# Nanobody mutations against a Xanthomonadaceae head-tail adaptor protein

Target, a head-tail adaptor protein from Xanthomonadaceae: MTYTAQQLRHRVTFQRLMQVVDEETGYRTEEWVRVAEAFARMDPMVGRERLLSEAIRSEEVTKFTTRWLDGITPADRLVHRGQFWNMHSVVDVGGLRREMLIYATKI

Starting nanobody, numbered sequentially like the target: QVQLQESGGGLVQAGGSLRLSCAASERLSSLYAVGWFRQAPGREREFLAQIELKSGRLYYAESVKDRTTISRDNAKNTVYLEMNNLNADDTGIYFCAADRDPRRALFGFNEYWGQGTQVTVSS

Folding the sequences together gives this model.
């Protein structure tokens, strides 16, 4: 067999902290609200990317690759199989708004 | 299917307020959510506020929460946006957007969109 197994696609969601107000009472809360979902590829950091990971923290950094989603920033959080992830950066691959690279660590 | 018409845009002086209306082509009770977005020239569309029509939950973007109010009038099938203390950065096209299906309702990926109304803030 000349090919490696194709990496599995992983379902992820993105959450944003928003102020939520009850229309009748005016009571204000903050909630993590699902603002997008996508299938992602999950890859370990390699080569130059691994050096960046070593400079950030001792925690392992994971690279997620998804389709481009307008408005997703590092202030949002990524959720995968119930695990929350802090996103360090969200990179537009080639500036083409086709896909984005996300470097994240588990919370 | 659902048609949305924004109105109330125009020229506003800095420090003033905007009051926009979004008239829906059907009863608000048949919709899950209605929200407001804006887009300045050369910038990405920005979420401002949303109401979930059955629950009465109001969502506000952090950047505008202190000066923005979303409200509705069910009898008129209309959702409103009021924003105070306008400045030049508030210039842009304001859109309302709606969702019928709660399972598909995601901020910025709404099912139905109005054509937008221009708001221009002058000094």
């Amino acid at each position: 067999m000349t090919y490696t197994a194709q990496q599995l696609r992983h379902r992820v969601t993105f959450q944003r902290l928003m102020q939520v107000v009850d229309e009748e009472t005016g009571y204000r809360t903050e909630e993590w609200v699902r603002v997008a979902e996508a299938f992602a590829r999950m890859d370990p950091m390699v080569g130059r990317e691994r050096l960046l990971s070593e400079a950030i923290r001792s925690e392992e950094v994971t690279k997620f690759t998804t389709r481009w989603l307008d408005g997703i920033t590092p202030a949002d959080r990524l959720v995968h199989r119930g695990q929350f992830w802090n996103m360090h950066s969200v990179v537009d691959v080639g500036g083409l708004r086709r896909e984005m690279l996300i470097y994240a660590t588990k919370i | 299917q659902v048609q949305l018409q924004e109105s109330g845009g125009g020229l506003v002086q800095a420090g003033g307020s905007l009051r926009l209306s979004c008239a829906a082509s059907e009863r608000l009770s048949s919709l899950y959510a209605v929200g407001w977005f804006r887009q300045a020239p050369g910038r990405e569309r920005e979420f401002l506020a949303q109401i979930e029509l059955k629950s009465g939950r109001l969502y506000y973007a952090e950047s505008v929460k202190d000066r923005t109010t979303i409200s509705r009038d069910n009898a008129k099938n209309t959702v409103y946006l009021e924003m105070n203390n306008l400045n030049a950065d508030d210039t842009g096209i304001y859109f309302c957007a709606a969702d019928r299906d709660p399972r598909r309702a995601l901020f910025g990926f709404n099912e139905y969109w109005g054509q937008g109304t221009q708001v221009t803030v002058s000094s």

All structures were predicted, and each effect reflects a computed interface score rather than a measurement.

## L58T and R103K

Predicted binding was weaker with L58T and R103K than for the starting design, which remained the running best. In CDR2, L58 had packed against target V21 and E23. Threonine kept the backbone hydrogen bond to V21 and bonded to that backbone through its side chain, but lost the packing, which may have mattered more. In CDR3, K103 gained a backbone hydrogen bond to target R34.

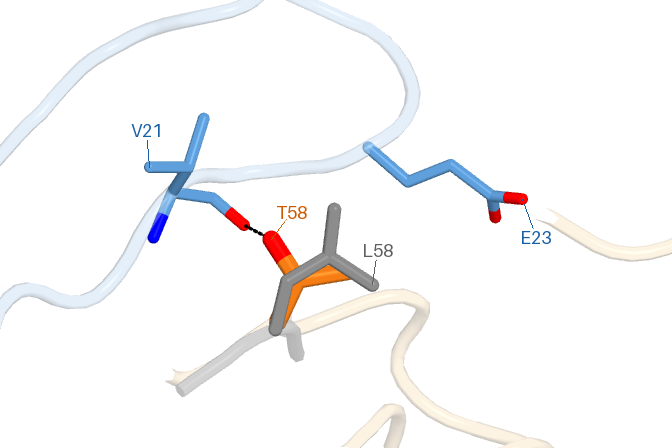
L58T beside target V21 and E23, with the old side chain gray, the new one orange and target residues blue. Here and below, any dashes link polar atoms that lie close in one sampled model; the text goes by what most predictions agree on, which may be fewer bonds.

## G108L

G108L strengthened predicted binding and became the running best. The CDR3 glycine had made no steady contact, whereas leucine packed against target V35 and I72. Covering these nonpolar side chains probably supplied the gain.

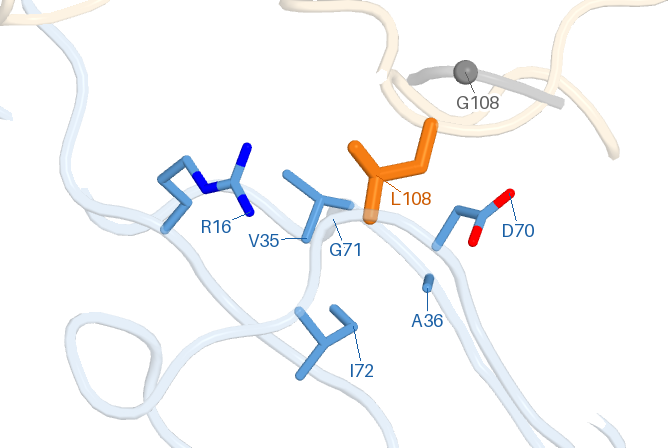
G108L with target R16, V35, A36, D70, G71 and I72.

## G56S, L58G and L108I

The G56S, L58G, L108I mutant was inferior by the score. S56 added contact with target E24, but G58 retained only its backbone bond, and the β-branched I108 reached target V35 without I72. Binder R72 also lost its salt bridge to target E23. Reduced packing was a plausible cause, though no single mutation could be blamed.

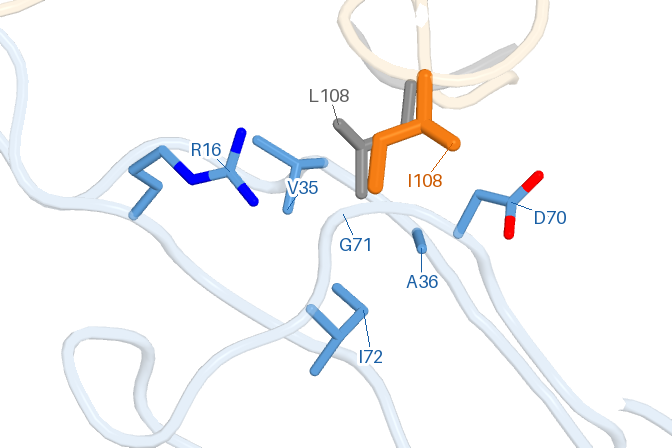
L108I with target V35, I72 and nearby residues.

## L58T, F107V and L108P

Combining L58T, F107V and L108P made predicted binding far weaker. The model could not place this mutant reliably, so its contacts were unknown. All three original side chains had packed on the target, CDR3 F107 against M18, V33 and V35, and shrinking them together may have removed too much nonpolar surface.

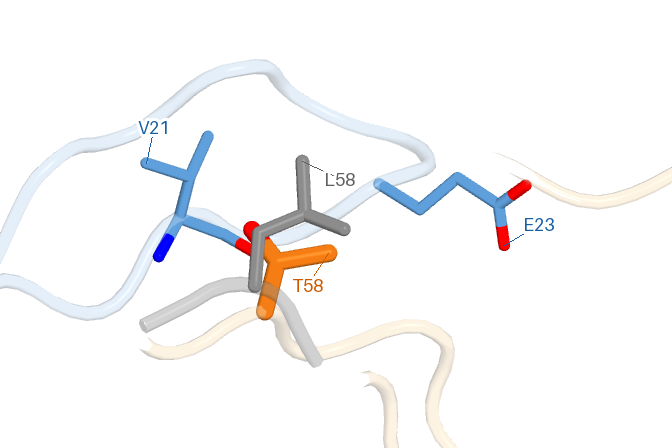
L58T with target V21 and E23.

## L58F and L108E

With L58F and L108E, the design was inferior by the score. F58 kept its backbone bond to target V21 but packed only against E23. E108 left target V35 and I72, touching A36 and forming a salt bridge with R67. The new charge pair apparently did not make up for the packing lost at the two positions.

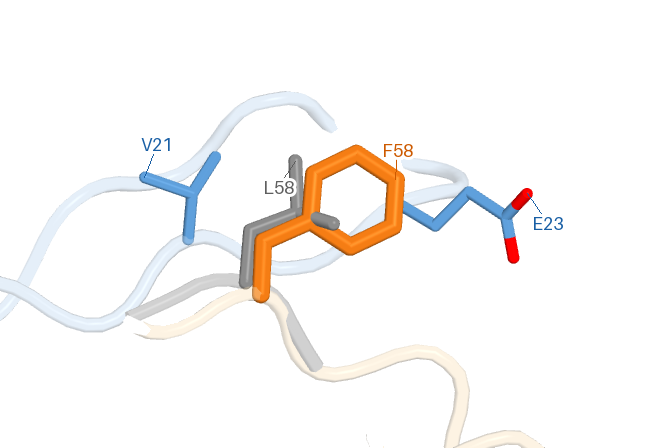
L58F with target V21 and E23.

## G56A, R103K and L106V

G56A, R103K and L106V left predicted binding about the same and were not kept. In CDR2, A56 preserved the backbone bond to target E23 and added packing there. K103 lost the arginine's marginal contacts, while V106 touched target M18 instead of R34, V35 and A36. These shifts may have been unimportant or may have cancelled out.

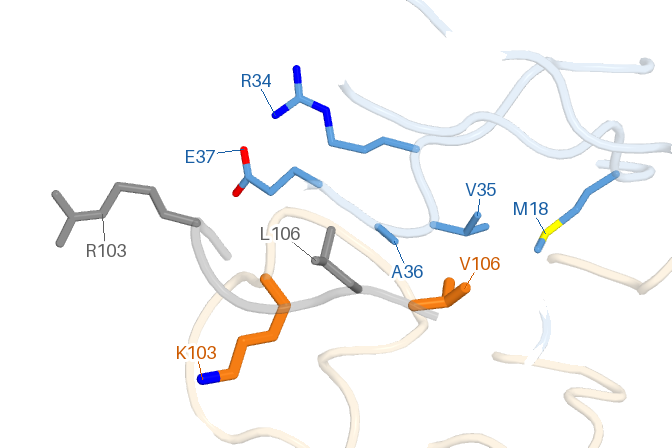
L106V and R103K with target M18, R34, V35, A36 and E37.

## L58M

L58M alone made no appreciable difference to the score, and the running best stood. Methionine, flexible and similar to leucine in size, reproduced both the backbone bond to target V21 and the packing against V21 and E23.

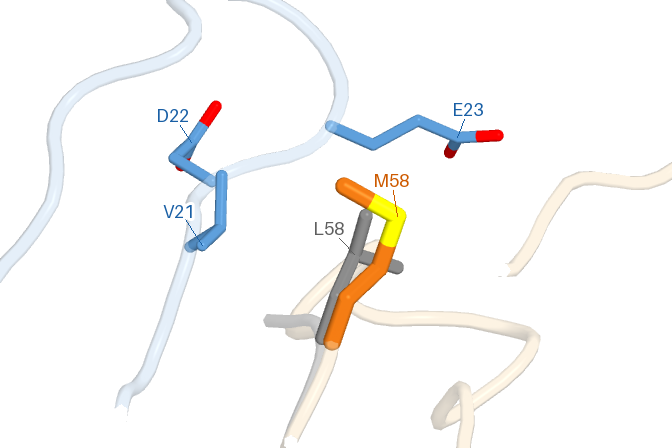
L58M with target V21, D22 and E23.

## L58M and F109W

Pairing L58M with F109W gave stronger predicted binding, and both joined G108L in the running best. Since L58M alone had been neutral, the gain pointed to F109W, at least in this pairing. Neither residue at 109 steadily touched the target. The neighboring L108 did gain contact with target G71, so tryptophan may have adjusted the CDR3 loop, although binder R57 and L106 lost packing.

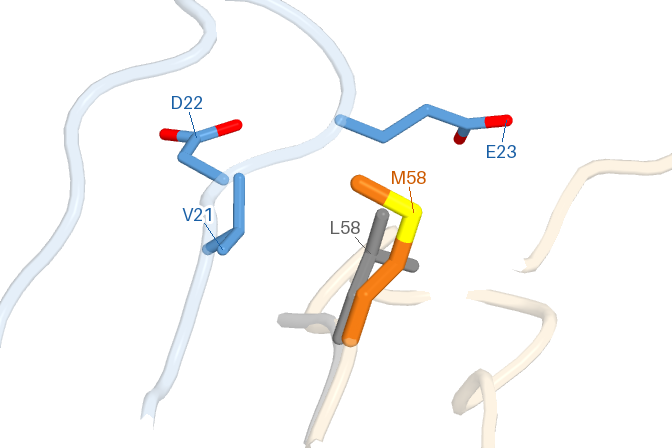
L58M with target V21, D22 and E23.

## L53W, D99G and A105P

The mutant carrying L53W, D99G and A105P was inferior by the score. Positions 53 (CDR2) and 99 (CDR3) had no steady target contact before or after. In CDR3, proline extended the contact of A105 from target A36 to V35 and E37, while L108 lost target G71 and framework E62 lost target L17. This mixed picture did not clearly explain the decline.

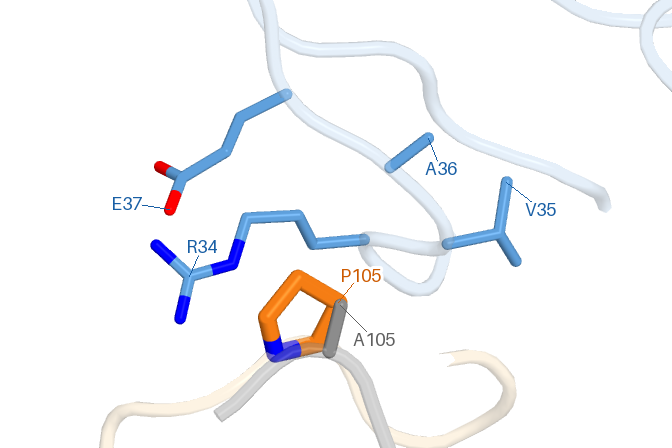
A105P with target R34, V35, A36 and E37, the old binder overlaid on the new pose.

## A105P

By itself, A105P weakened predicted binding. Proline touched target A36 just as alanine had, and binder R57 regained packing on target V20, so the contacts offered no explanation. Proline restricts the backbone, which may not have suited the loop in this sequence.

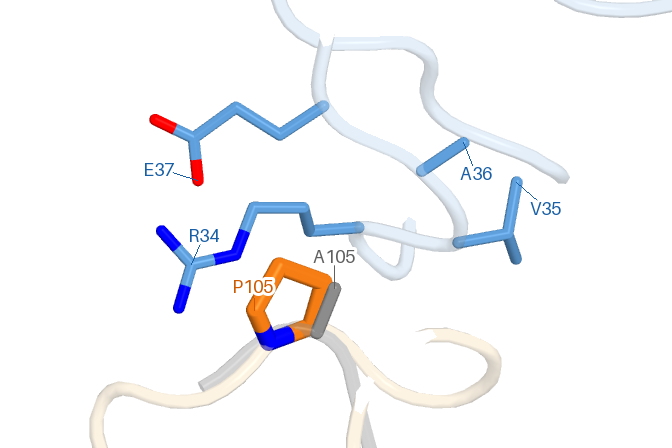
A105P with target R34, V35, A36 and E37, the old binder overlaid on the new pose.

## D99G, A105P and L106Y

Together, D99G, A105P and L106Y were superior by the score, and all three entered the running best. P105 now packed against target R34 and V35 in place of A36, while positions 99 and 106 had no steady contact before or after. Because A105P had been unfavorable both alone and with L53W and D99G, the benefit seemed to depend on context, perhaps through a reshaped CDR3. L106Y was not tested alone.

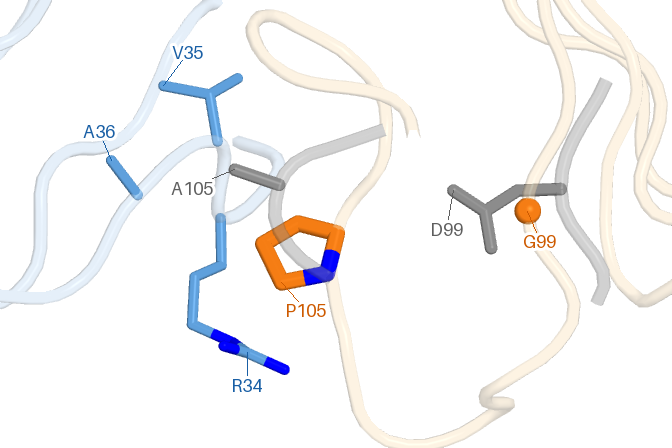
A105P and D99G with target R34, V35 and A36.

## R57Y, Y59F and L108Y

Predicted binding fell with R57Y, Y59F and L108Y. In CDR2, Y57 traded the salt bridge to target E31 for packing on V20 and D22, while F59 preserved the tyrosine's contacts with target M18, V20 and V33. Y108 hydrogen-bonded to target R16 and the D70 backbone but no longer reached I72. Losing the salt bridge or the I72 contact may have outweighed the additions.

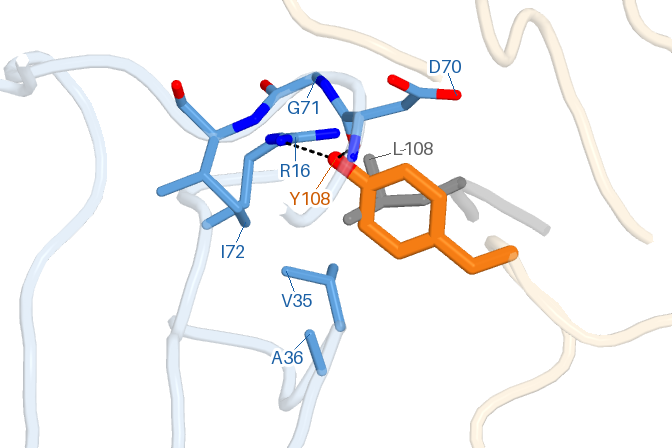
L108Y with target R16, V35, A36, D70, G71 and I72.

## Y59F, F107L and L108W

The Y59F, F107L, L108W mutant was far inferior by the score. F59 lost target M18, L107 kept only V33, and W108 kept only V35. The salt bridge from framework K65 to target E30 also disappeared. The mutations probably loosened the fit across the nonpolar patch, although their shares could not be separated.

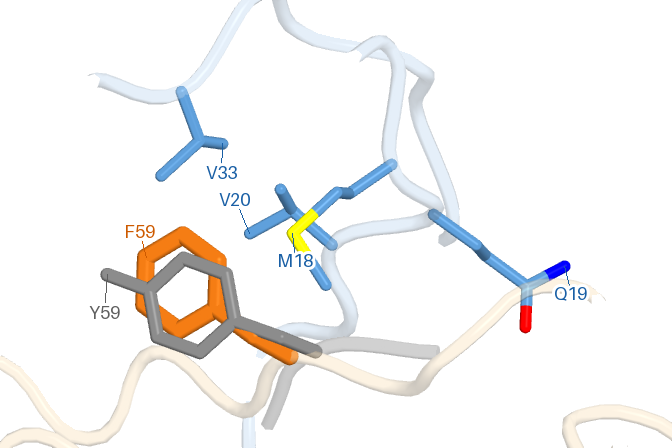
Y59F with target M18, Q19, V20 and V33.

## R57K and F107W

R57K with F107W produced much weaker predicted binding. K57 retained the salt bridge to target E31. W107 hydrogen-bonded to the target R34 backbone but lost V35, and P105 came away from R34 and V35. The larger ring may have displaced CDR3, making it the likelier cause, but it was not tested separately.

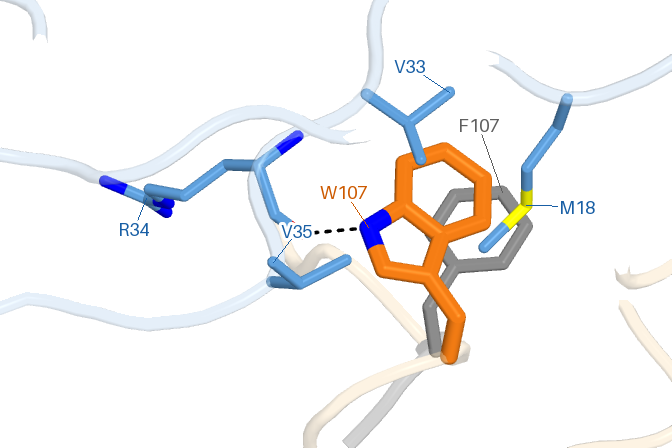
F107W with target M18, V33, R34 and V35, the old binder overlaid on the new pose.

## L108Q

The single mutation L108Q sharply weakened predicted binding. Glutamine made a hydrogen bond to the target D70 backbone but gave up leucine's packing on V35, G71 and I72. Like G108L, this suggested that the site rewarded a well-fitted nonpolar side chain, which a polar bond could not replace.

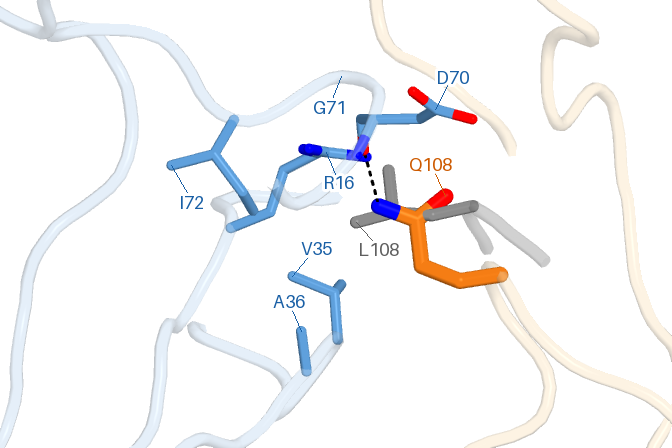
L108Q with target V35, D70, G71, I72 and nearby residues.

## M58T, F107Y and L108P

M58T, F107Y and L108P yielded a far inferior score and no dependable binding pose. The earlier mutant with T58 and P108 had behaved likewise. Lost packing at both positions and a proline constraint within CDR3 were possible causes, and the effect of F107Y remained unresolved.

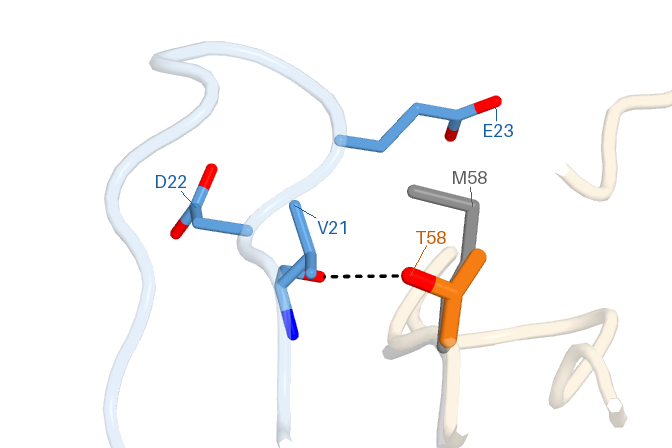
M58T with target V21, D22 and E23.

## G56W, P105S and L108W

Predicted binding was far weaker after G56W, P105S and L108W. W56 kept the backbone bond to target E23 and packed against it, but neither S105 nor W108 held a steady contact, and binder R103 lost its backbone hydrogen bond to target R34. This part of CDR3 appeared to have pulled away, possibly because tryptophan was too bulky or the proline's support was gone.

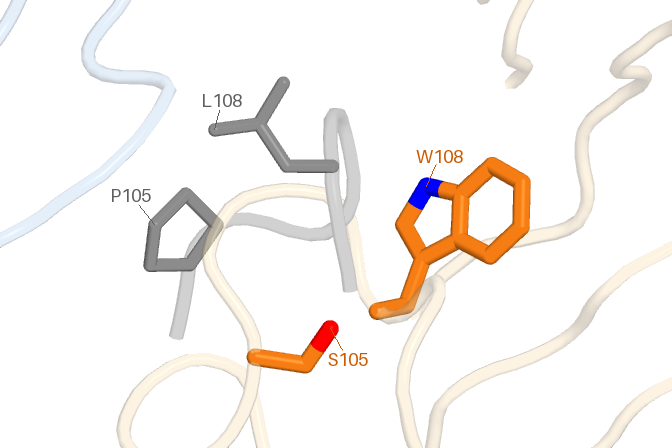
L108W and P105S, the old binder overlaid on the new pose, with no target residue near enough to be drawn.

## Overall best design and target preferences

The best design carried L58M, D99G, A105P, L106Y, G108L and F109W. Its interface was confidently modelled, and its predicted binding was far stronger than that of the start.

Sequence: QVQLQESGGGLVQAGGSLRLSCAASERLSSLYAVGWFRQAPGREREFLAQIELKSGRMYYAESVKDRTTISRDNAKNTVYLEMNNLNADDTGIYFCAAGRDPRRPYFLWNEYWGQGTQVTVSS

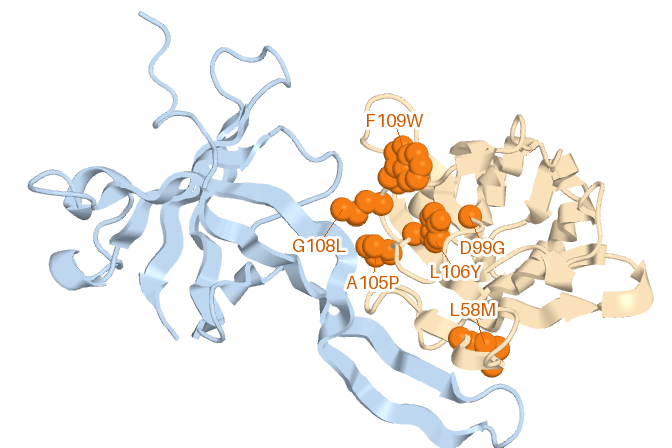
The final complex, with the target pale blue, the binder pale orange and side chains differing from the start as orange spheres.

The predictions favored a binder that paired with a target strand and covered the adjacent nonpolar surface. Binder G56, M58 and Y60 made backbone bonds to target E23, V21 and Q19, with leucine or methionine at 58 adding packing. The aromatic binder residues F47, Y59 and F107 together covered target M18, V20, V33 and V35. Around them, binder E44, R57, K65 and R72 formed salt bridges with target R97, E31, E30 and E23, respectively.

The clearest preference was for leucine at binder position 108, against target V35, G71 and I72. Glycine and glutamine were inferior there in direct comparisons. Mutants with other residues at 108, any replacement of F107, or threonine, glycine or phenylalanine at 58 were also disfavored, though always alongside other mutations. W109 and the G99, P105, Y106 combination were favored, probably for their influence on CDR3 shape, whereas P105 alone was not. Above all, the predictions argued against trading close nonpolar packing for polar bonds or extra bulk.